Side-chain changes in a nanobody directed at a DUF503 protein

The target was a DUF503 domain-containing protein from a Bacillota bacterium.

Target sequence: MIGSAVISVRIIGAQSLKEKRGILLSIMRRTRNKFNAAVAEVGSQDLWQRSDIGVAVVSSTVKHAEQQLQQVIKFIEADPLLEVMTLEIDVF

Starting nanobody, numbered sequentially: QVQLVESGGGLVQAGGSLRLSCTASGYTFDIIAMAWYRQAPGKERELVAAIYSDGSINYADSVKGRFTISRDNTKNTVSLQMDSLKPEDTAVYYCNAGNPFGDTEYPVKFWGQGTQVTVSS

Computed backbone of the complex, before any changes:
Amino acid sequence: MIGSAVISVRIIGAQSLKEKRGILLSIMRRTRNKFNAAVAEVGSQDLWQRSDIGVAVVSSTVKHAEQQLQQVIKFIEADPLLEVMTLEIDVF
Amino acid sequence: QVQLVESGGGLVQAGGSLRLSCTASGYTFDIIAMAWYRQAPGKERELVAAIYSDGSINYADSVKGRFTISRDNTKNTVSLQMDSLKPEDTAVYYCNAGNPFGDTEYPVKFWGQGTQVTVSS
């Protein structure tokens, strides 16, 4: 089973694409280090204070895939430099 | 649940210093970050400084070189040393903590009540 999410975030206080990228790369690295998940920016690449973060997990069951996704989402949501705007979740 | 208590705010002359402190209590296992925000009247809340459990630190450009965030890992306490204060630093300062792995029915970010910092010219 593959669980996927697109997490749209605001990046608080970024003043350039360079600053945004530094912040974004840090949270993506910390997320990959904490979870067995694929993580990448999938949208809003040209905006200073927006990003769409794509996450994918693989599990033997829908329930476990959903649980892993929720843990990743909460980890991102807890970051003081990010504000989660919207979520799109799909498990198949 | 996590509860946050701030202290150390007050009135100070421009050029002076203050030290803010924030202590987390309750279910504090897995706090991944603690931060200071501030909000002046009529303005949006802004990040001042953040410190992560891995030791990473981020400062707002407006406070770099003047403010220092530190964390006491044994007490779940974050401090903000504020030197060379300016009238523009006048705001309510809020402590924030991120805990993604506590009770799943509660928010992952927790806020203190805020402490007023007033810098007079």

All structures and binding effects described here were computed, and none was observed experimentally.

With T104W in place, predicted binding was stronger than for the starting design. In the binder's CDR3, Thr104 had only grazed the target's helical Lys74, whereas tryptophan packed against it. The broad indole ring probably covered a lysine hydrocarbon stem that threonine could scarcely reach. This design became the incumbent.

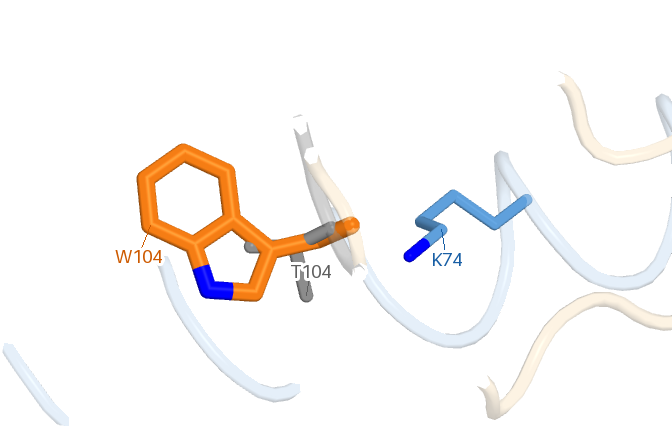
T104W beside target Lys74, with the old side chain in gray, the new in orange and target residues in blue. These views use one predicted model apiece and draw its polar contacts as dashes; the text counts only contacts that most of the models share.

The Y52D/K109V design's predicted affinity sank far below the incumbent's. Tyr52, in CDR2, had rested on the target's Arg30, Asp79 and Pro80 and hydrogen-bonded to Asp79. Lys109, in CDR3, had touched the target's Ala78 and bonded to the backbone of Asp79 and Leu82. No reliable pose emerged, and the damage could not be assigned to either change alone.

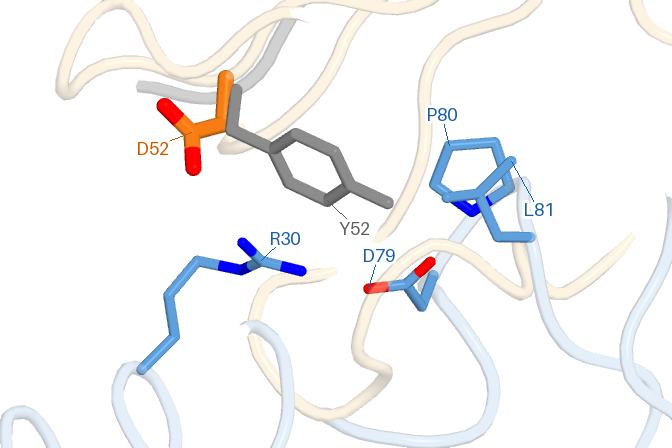
Y52D overlaid on the earlier pose, with target Arg30, Asp79, Pro80 and Leu81.

Once D54Q/K109F was introduced, the binder was predicted to hold the target far more loosely, and again could not be placed with confidence. Glutamine removed a CDR2 negative charge lying against the target's Arg30, while phenylalanine could not supply Lys109's side-chain hydrogen bonds. Either loss might have mattered.

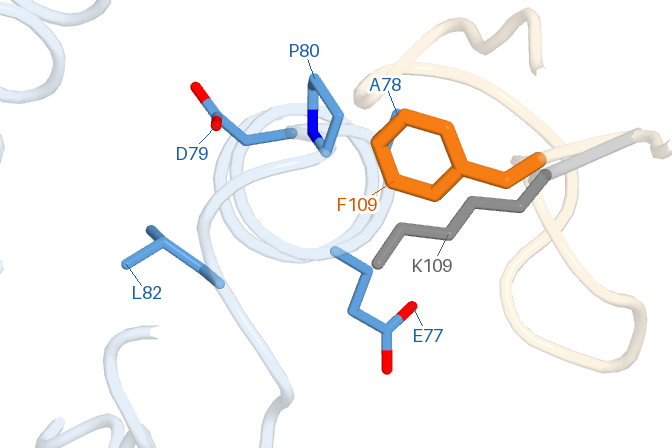
K109F overlaid on the earlier pose, with target residues Glu77 to Pro80 and Leu82.

With P100E, modelled binding was weaker than the incumbent's. Pro100, in CDR3, had packed against the target's Lys74, Phe75 and Ala78, with a backbone hydrogen bond to Lys74. Glutamate instead formed a salt bridge with the target's Lys34. That bridge and new hydrogen bonds elsewhere apparently failed to replace proline's fit against the helix.

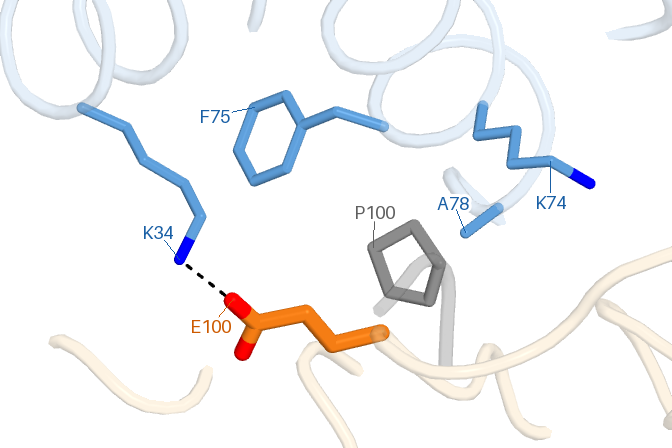
P100E among target Lys34, Lys74, Phe75 and Ala78.

The K109H design's computed affinity fell far below the incumbent's. Histidine still touched the target's Ala78, but exchanged lysine's backbone partners, Asp79 and Leu82, for Glu77. The binder's Pro100 also lost its bond to Lys74. In this CDR3 context, the shorter side chain seemed a poor substitute for lysine's reach.

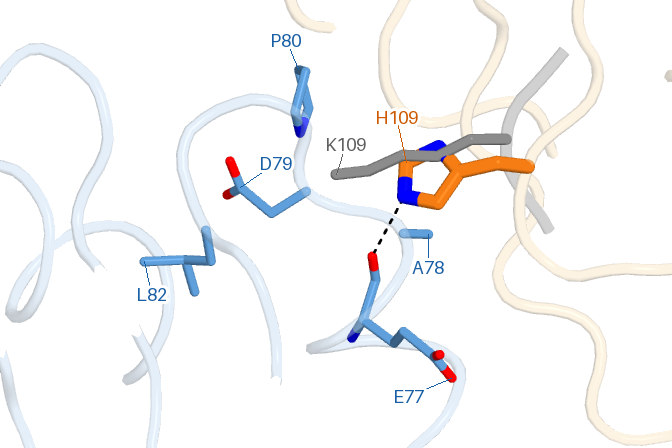
K109H beside target residues Glu77 to Pro80 and Leu82.

Carrying I32V, the binder was predicted to bind about as before, and the incumbent was retained. In CDR1, Ile32 had contacted the target's Phe75 and Ala78, while the shorter valine reached only Phe75. The contact with Ala78 from this position therefore appeared dispensable.

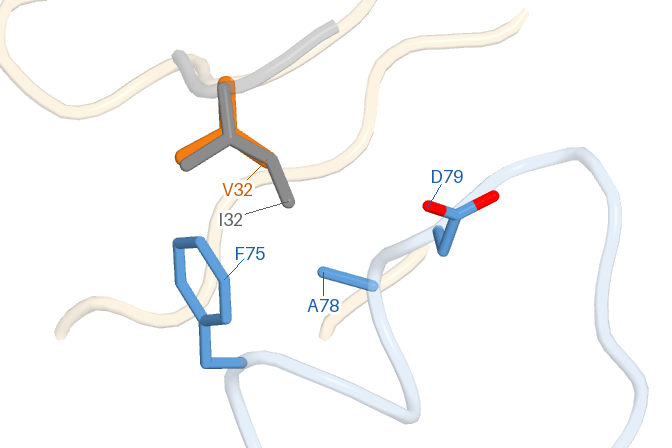
I32V near target Phe75, Ala78 and Asp79.

With P100R, predicted binding was much weaker than the incumbent's. Arginine gave up proline's helix contacts and brought a positive charge close to the target's Lys34. The binder's Ile32, Ala35 and Asn58 also lost their packing on the target's Phe75, Pro80 and Leu81, respectively. Repulsion, added to the loss of proline, may explain why arginine fared worse than glutamate.

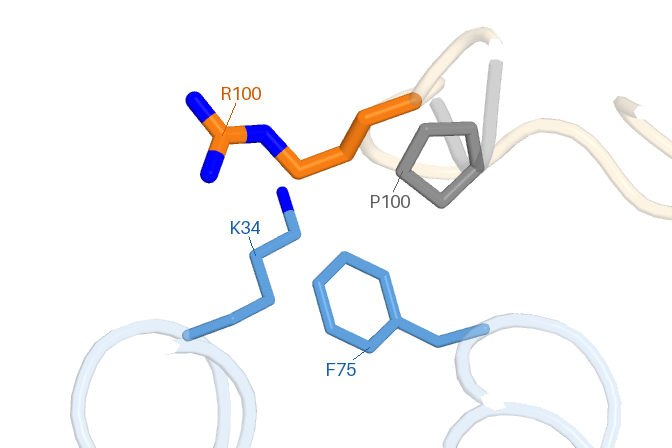
P100R with target Lys34 and Phe75, the old binder overlaid on the new pose.

The F101V design's predicted affinity stayed about level with the incumbent's, and the change was not kept. Phe101, in CDR3, had lain against the target's Lys34, whereas valine merely brushed Lys74. The binder's Pro100 lost its hydrogen bond too, suggesting that neither this bond nor the aromatic contact was essential.

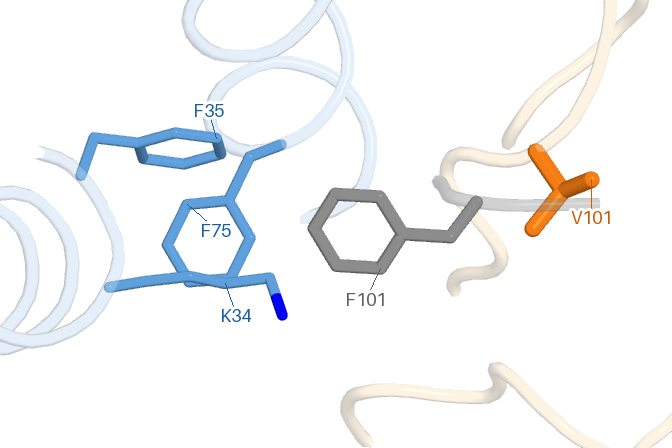
F101V near target Lys34, Phe35 and Phe75.

Once N99R was made, the binder was expected to bind far more loosely. Asn99, in CDR3, had made only marginal contact with the target's Ala78, yet its replacement left no dependable pose. A long, charged side chain may have disturbed the loop, although the contacts did not establish this.

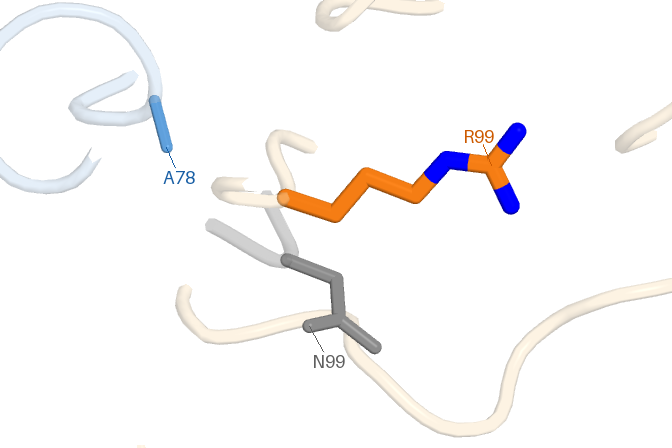
N99R near target Ala78.

With N99I/K109H, modelled binding was stronger than the incumbent's, and both changes were carried forward. Ile99 still only skimmed the target's Ala78, and His109 bonded to the Glu77 backbone as it had on its own. The binder's Pro100 again lost its bond to Lys74, but Gly102 and Trp104 gained hydrogen bonds to the target's Gln70, and Trp104 reached Ile89 on a target strand. Since K109H alone had fared very poorly, isoleucine made the difference in this background, perhaps by shaping CDR3. N99I was never tested without the histidine.

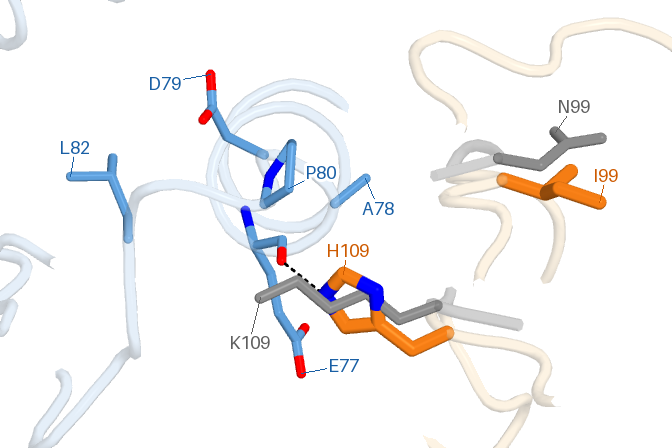
N99I/K109H with target residues Glu77 to Pro80 and Leu82.

The I32E design's predicted affinity rose above the incumbent's, and it became the new incumbent. Glutamate preserved the packing on the target's Phe75 and Ala78 and added a salt bridge to Arg30. The binder's Asp30 also gained a bridge to the target's Lys34, and Asp54 came to rest on Arg30. Trimming this position to valine had made little difference, so the gain probably came from matching the target's basic helix.

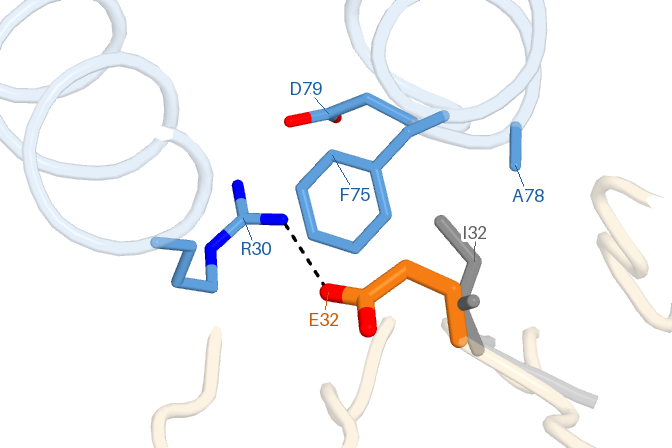
I32E among target Arg30, Phe75, Ala78 and Asp79.

Bearing G98L, the binder was predicted to grip the target far more loosely. Gly98, in CDR3, had hardly met the target's Ala78. Leucine packed on it, but the pose shifted, pulling the binder's Ala33 and Ala35 off the target's Pro80 and Glu32 off Ala78. Despite some new contacts, the added bulk seemed to pry the surfaces apart.

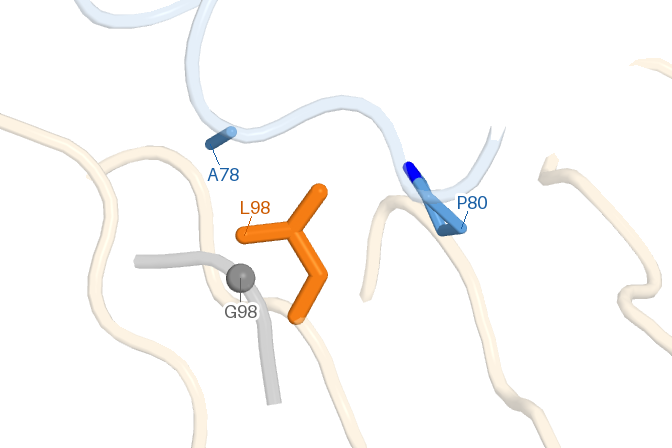
G98L beside target Ala78 and Pro80.

With Y52K, computed binding was far weaker than the incumbent's, and no credible pose remained. Lysine might have paired with the target's Asp79, but it lacked the ring that had lain across Arg30 and Pro80, and would have put a positive charge near Arg30. Together with the earlier design containing aspartate here, this suggested a need for tyrosine's combination of flat surface and hydroxyl.

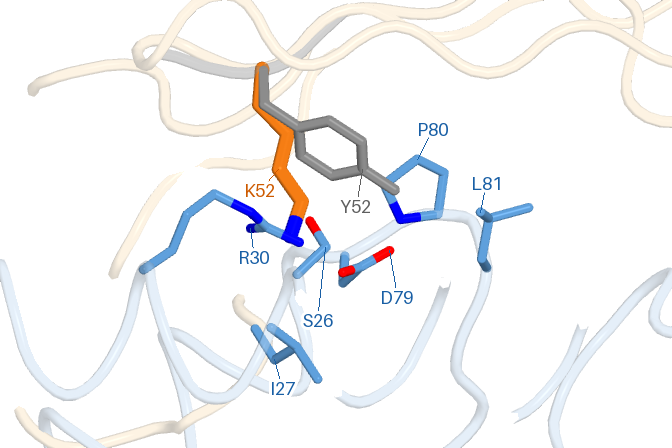
Y52K overlaid on the earlier pose, with target residues including Arg30, Asp79 and Pro80.

The D103N design's modelled affinity remained close to the incumbent's, so Asp103 stayed. Both CDR3 residues made a backbone hydrogen bond with the target's Lys74, which presumably left the side-chain charge with little to do.

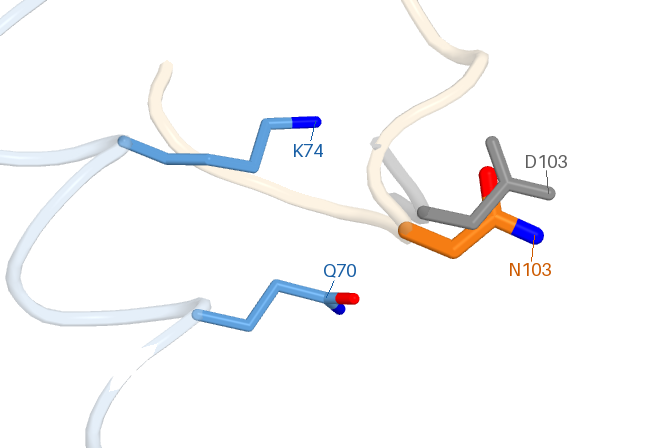
D103N near target Gln70 and Lys74.

Once G98F was introduced, the binder was expected to bind far more weakly, with no trustworthy pose. As with leucine, there was probably too little room for a large side chain where glycine had just approached the target's Ala78.

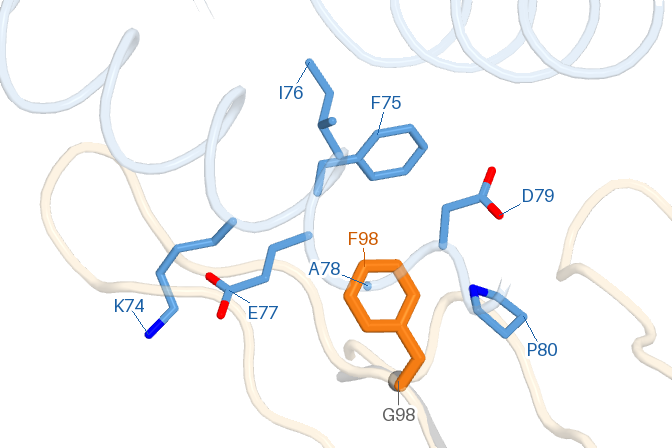
G98F overlaid on the earlier pose, with target residues Lys74 to Pro80.

With D30W/A33Y in CDR1, predicted binding was much weaker than the incumbent's. Trp30 surrendered aspartate's salt bridge and scarcely touched the target's Lys34, which paired with the binder's Glu32 instead. Tyr33 kept alanine's contact with the target's Pro80, added packing on Ala78 and Asp79, and hydrogen-bonded to Arg30 and the Phe75 backbone. However, the binder's Glu32, Tyr52 and Phe101 lost contacts with Ala78, Asp79 and Lys74, respectively. Lost charge pairing and crowding were both plausible causes, and could not be separated.

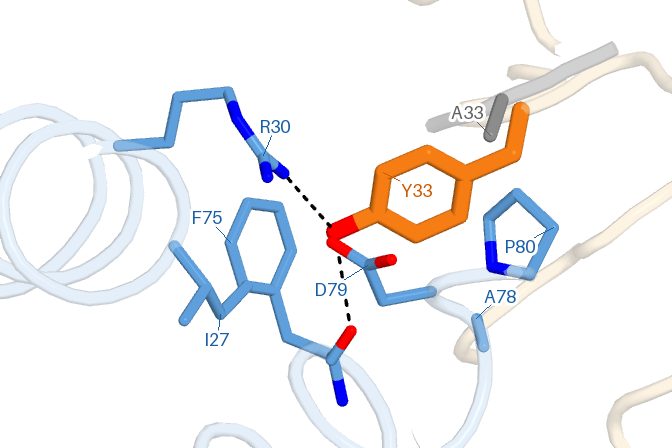
A33Y among target residues including Arg30, Phe75, Ala78, Asp79 and Pro80.

The best design overall carried I32E/N99I/T104W/K109H. It had a confidently modelled interface and was predicted to bind far better than the starting nanobody.

Its sequence was: QVQLVESGGGLVQAGGSLRLSCTASGYTFDIEAMAWYRQAPGKERELVAAIYSDGSINYADSVKGRFTISRDNTKNTVSLQMDSLKPEDTAVYYCNAGIPFGDWEYPVHFWGQGTQVTVSS

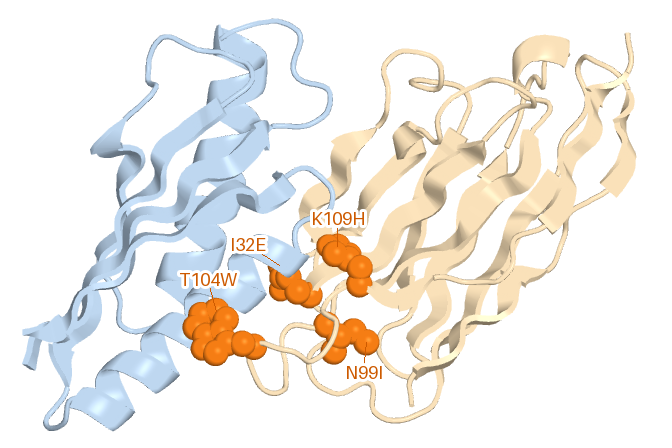
The final complex, with the target in pale blue, the binder in pale orange and side chains differing from the start as orange spheres.

Taken together, the predictions favored acidic binder residues at positions 30, 32 and 54, facing the target's Lys34, Arg30 and Arg29, respectively. The target's Asp79–Leu81 loop was held by Tyr52, with the small Ala33 and Ala35 against Pro80 and Leu47 and Asn58 against Leu81. Along the target helix from Gln70 to Ala78, the preferred CDR3 had glycine at 98, proline at 100 and a large aromatic residue, tryptophan, at 104, supported by backbone hydrogen bonds to Gln70 and Lys74. Histidine at 109 was favored only alongside isoleucine at 99, while positions 101 and 103 each tolerated the substitution tried. The predictions argued against bulk at 98, charged replacements for Tyr52 or Pro100, arginine at 99, and new contacts bought by displacing those already in place.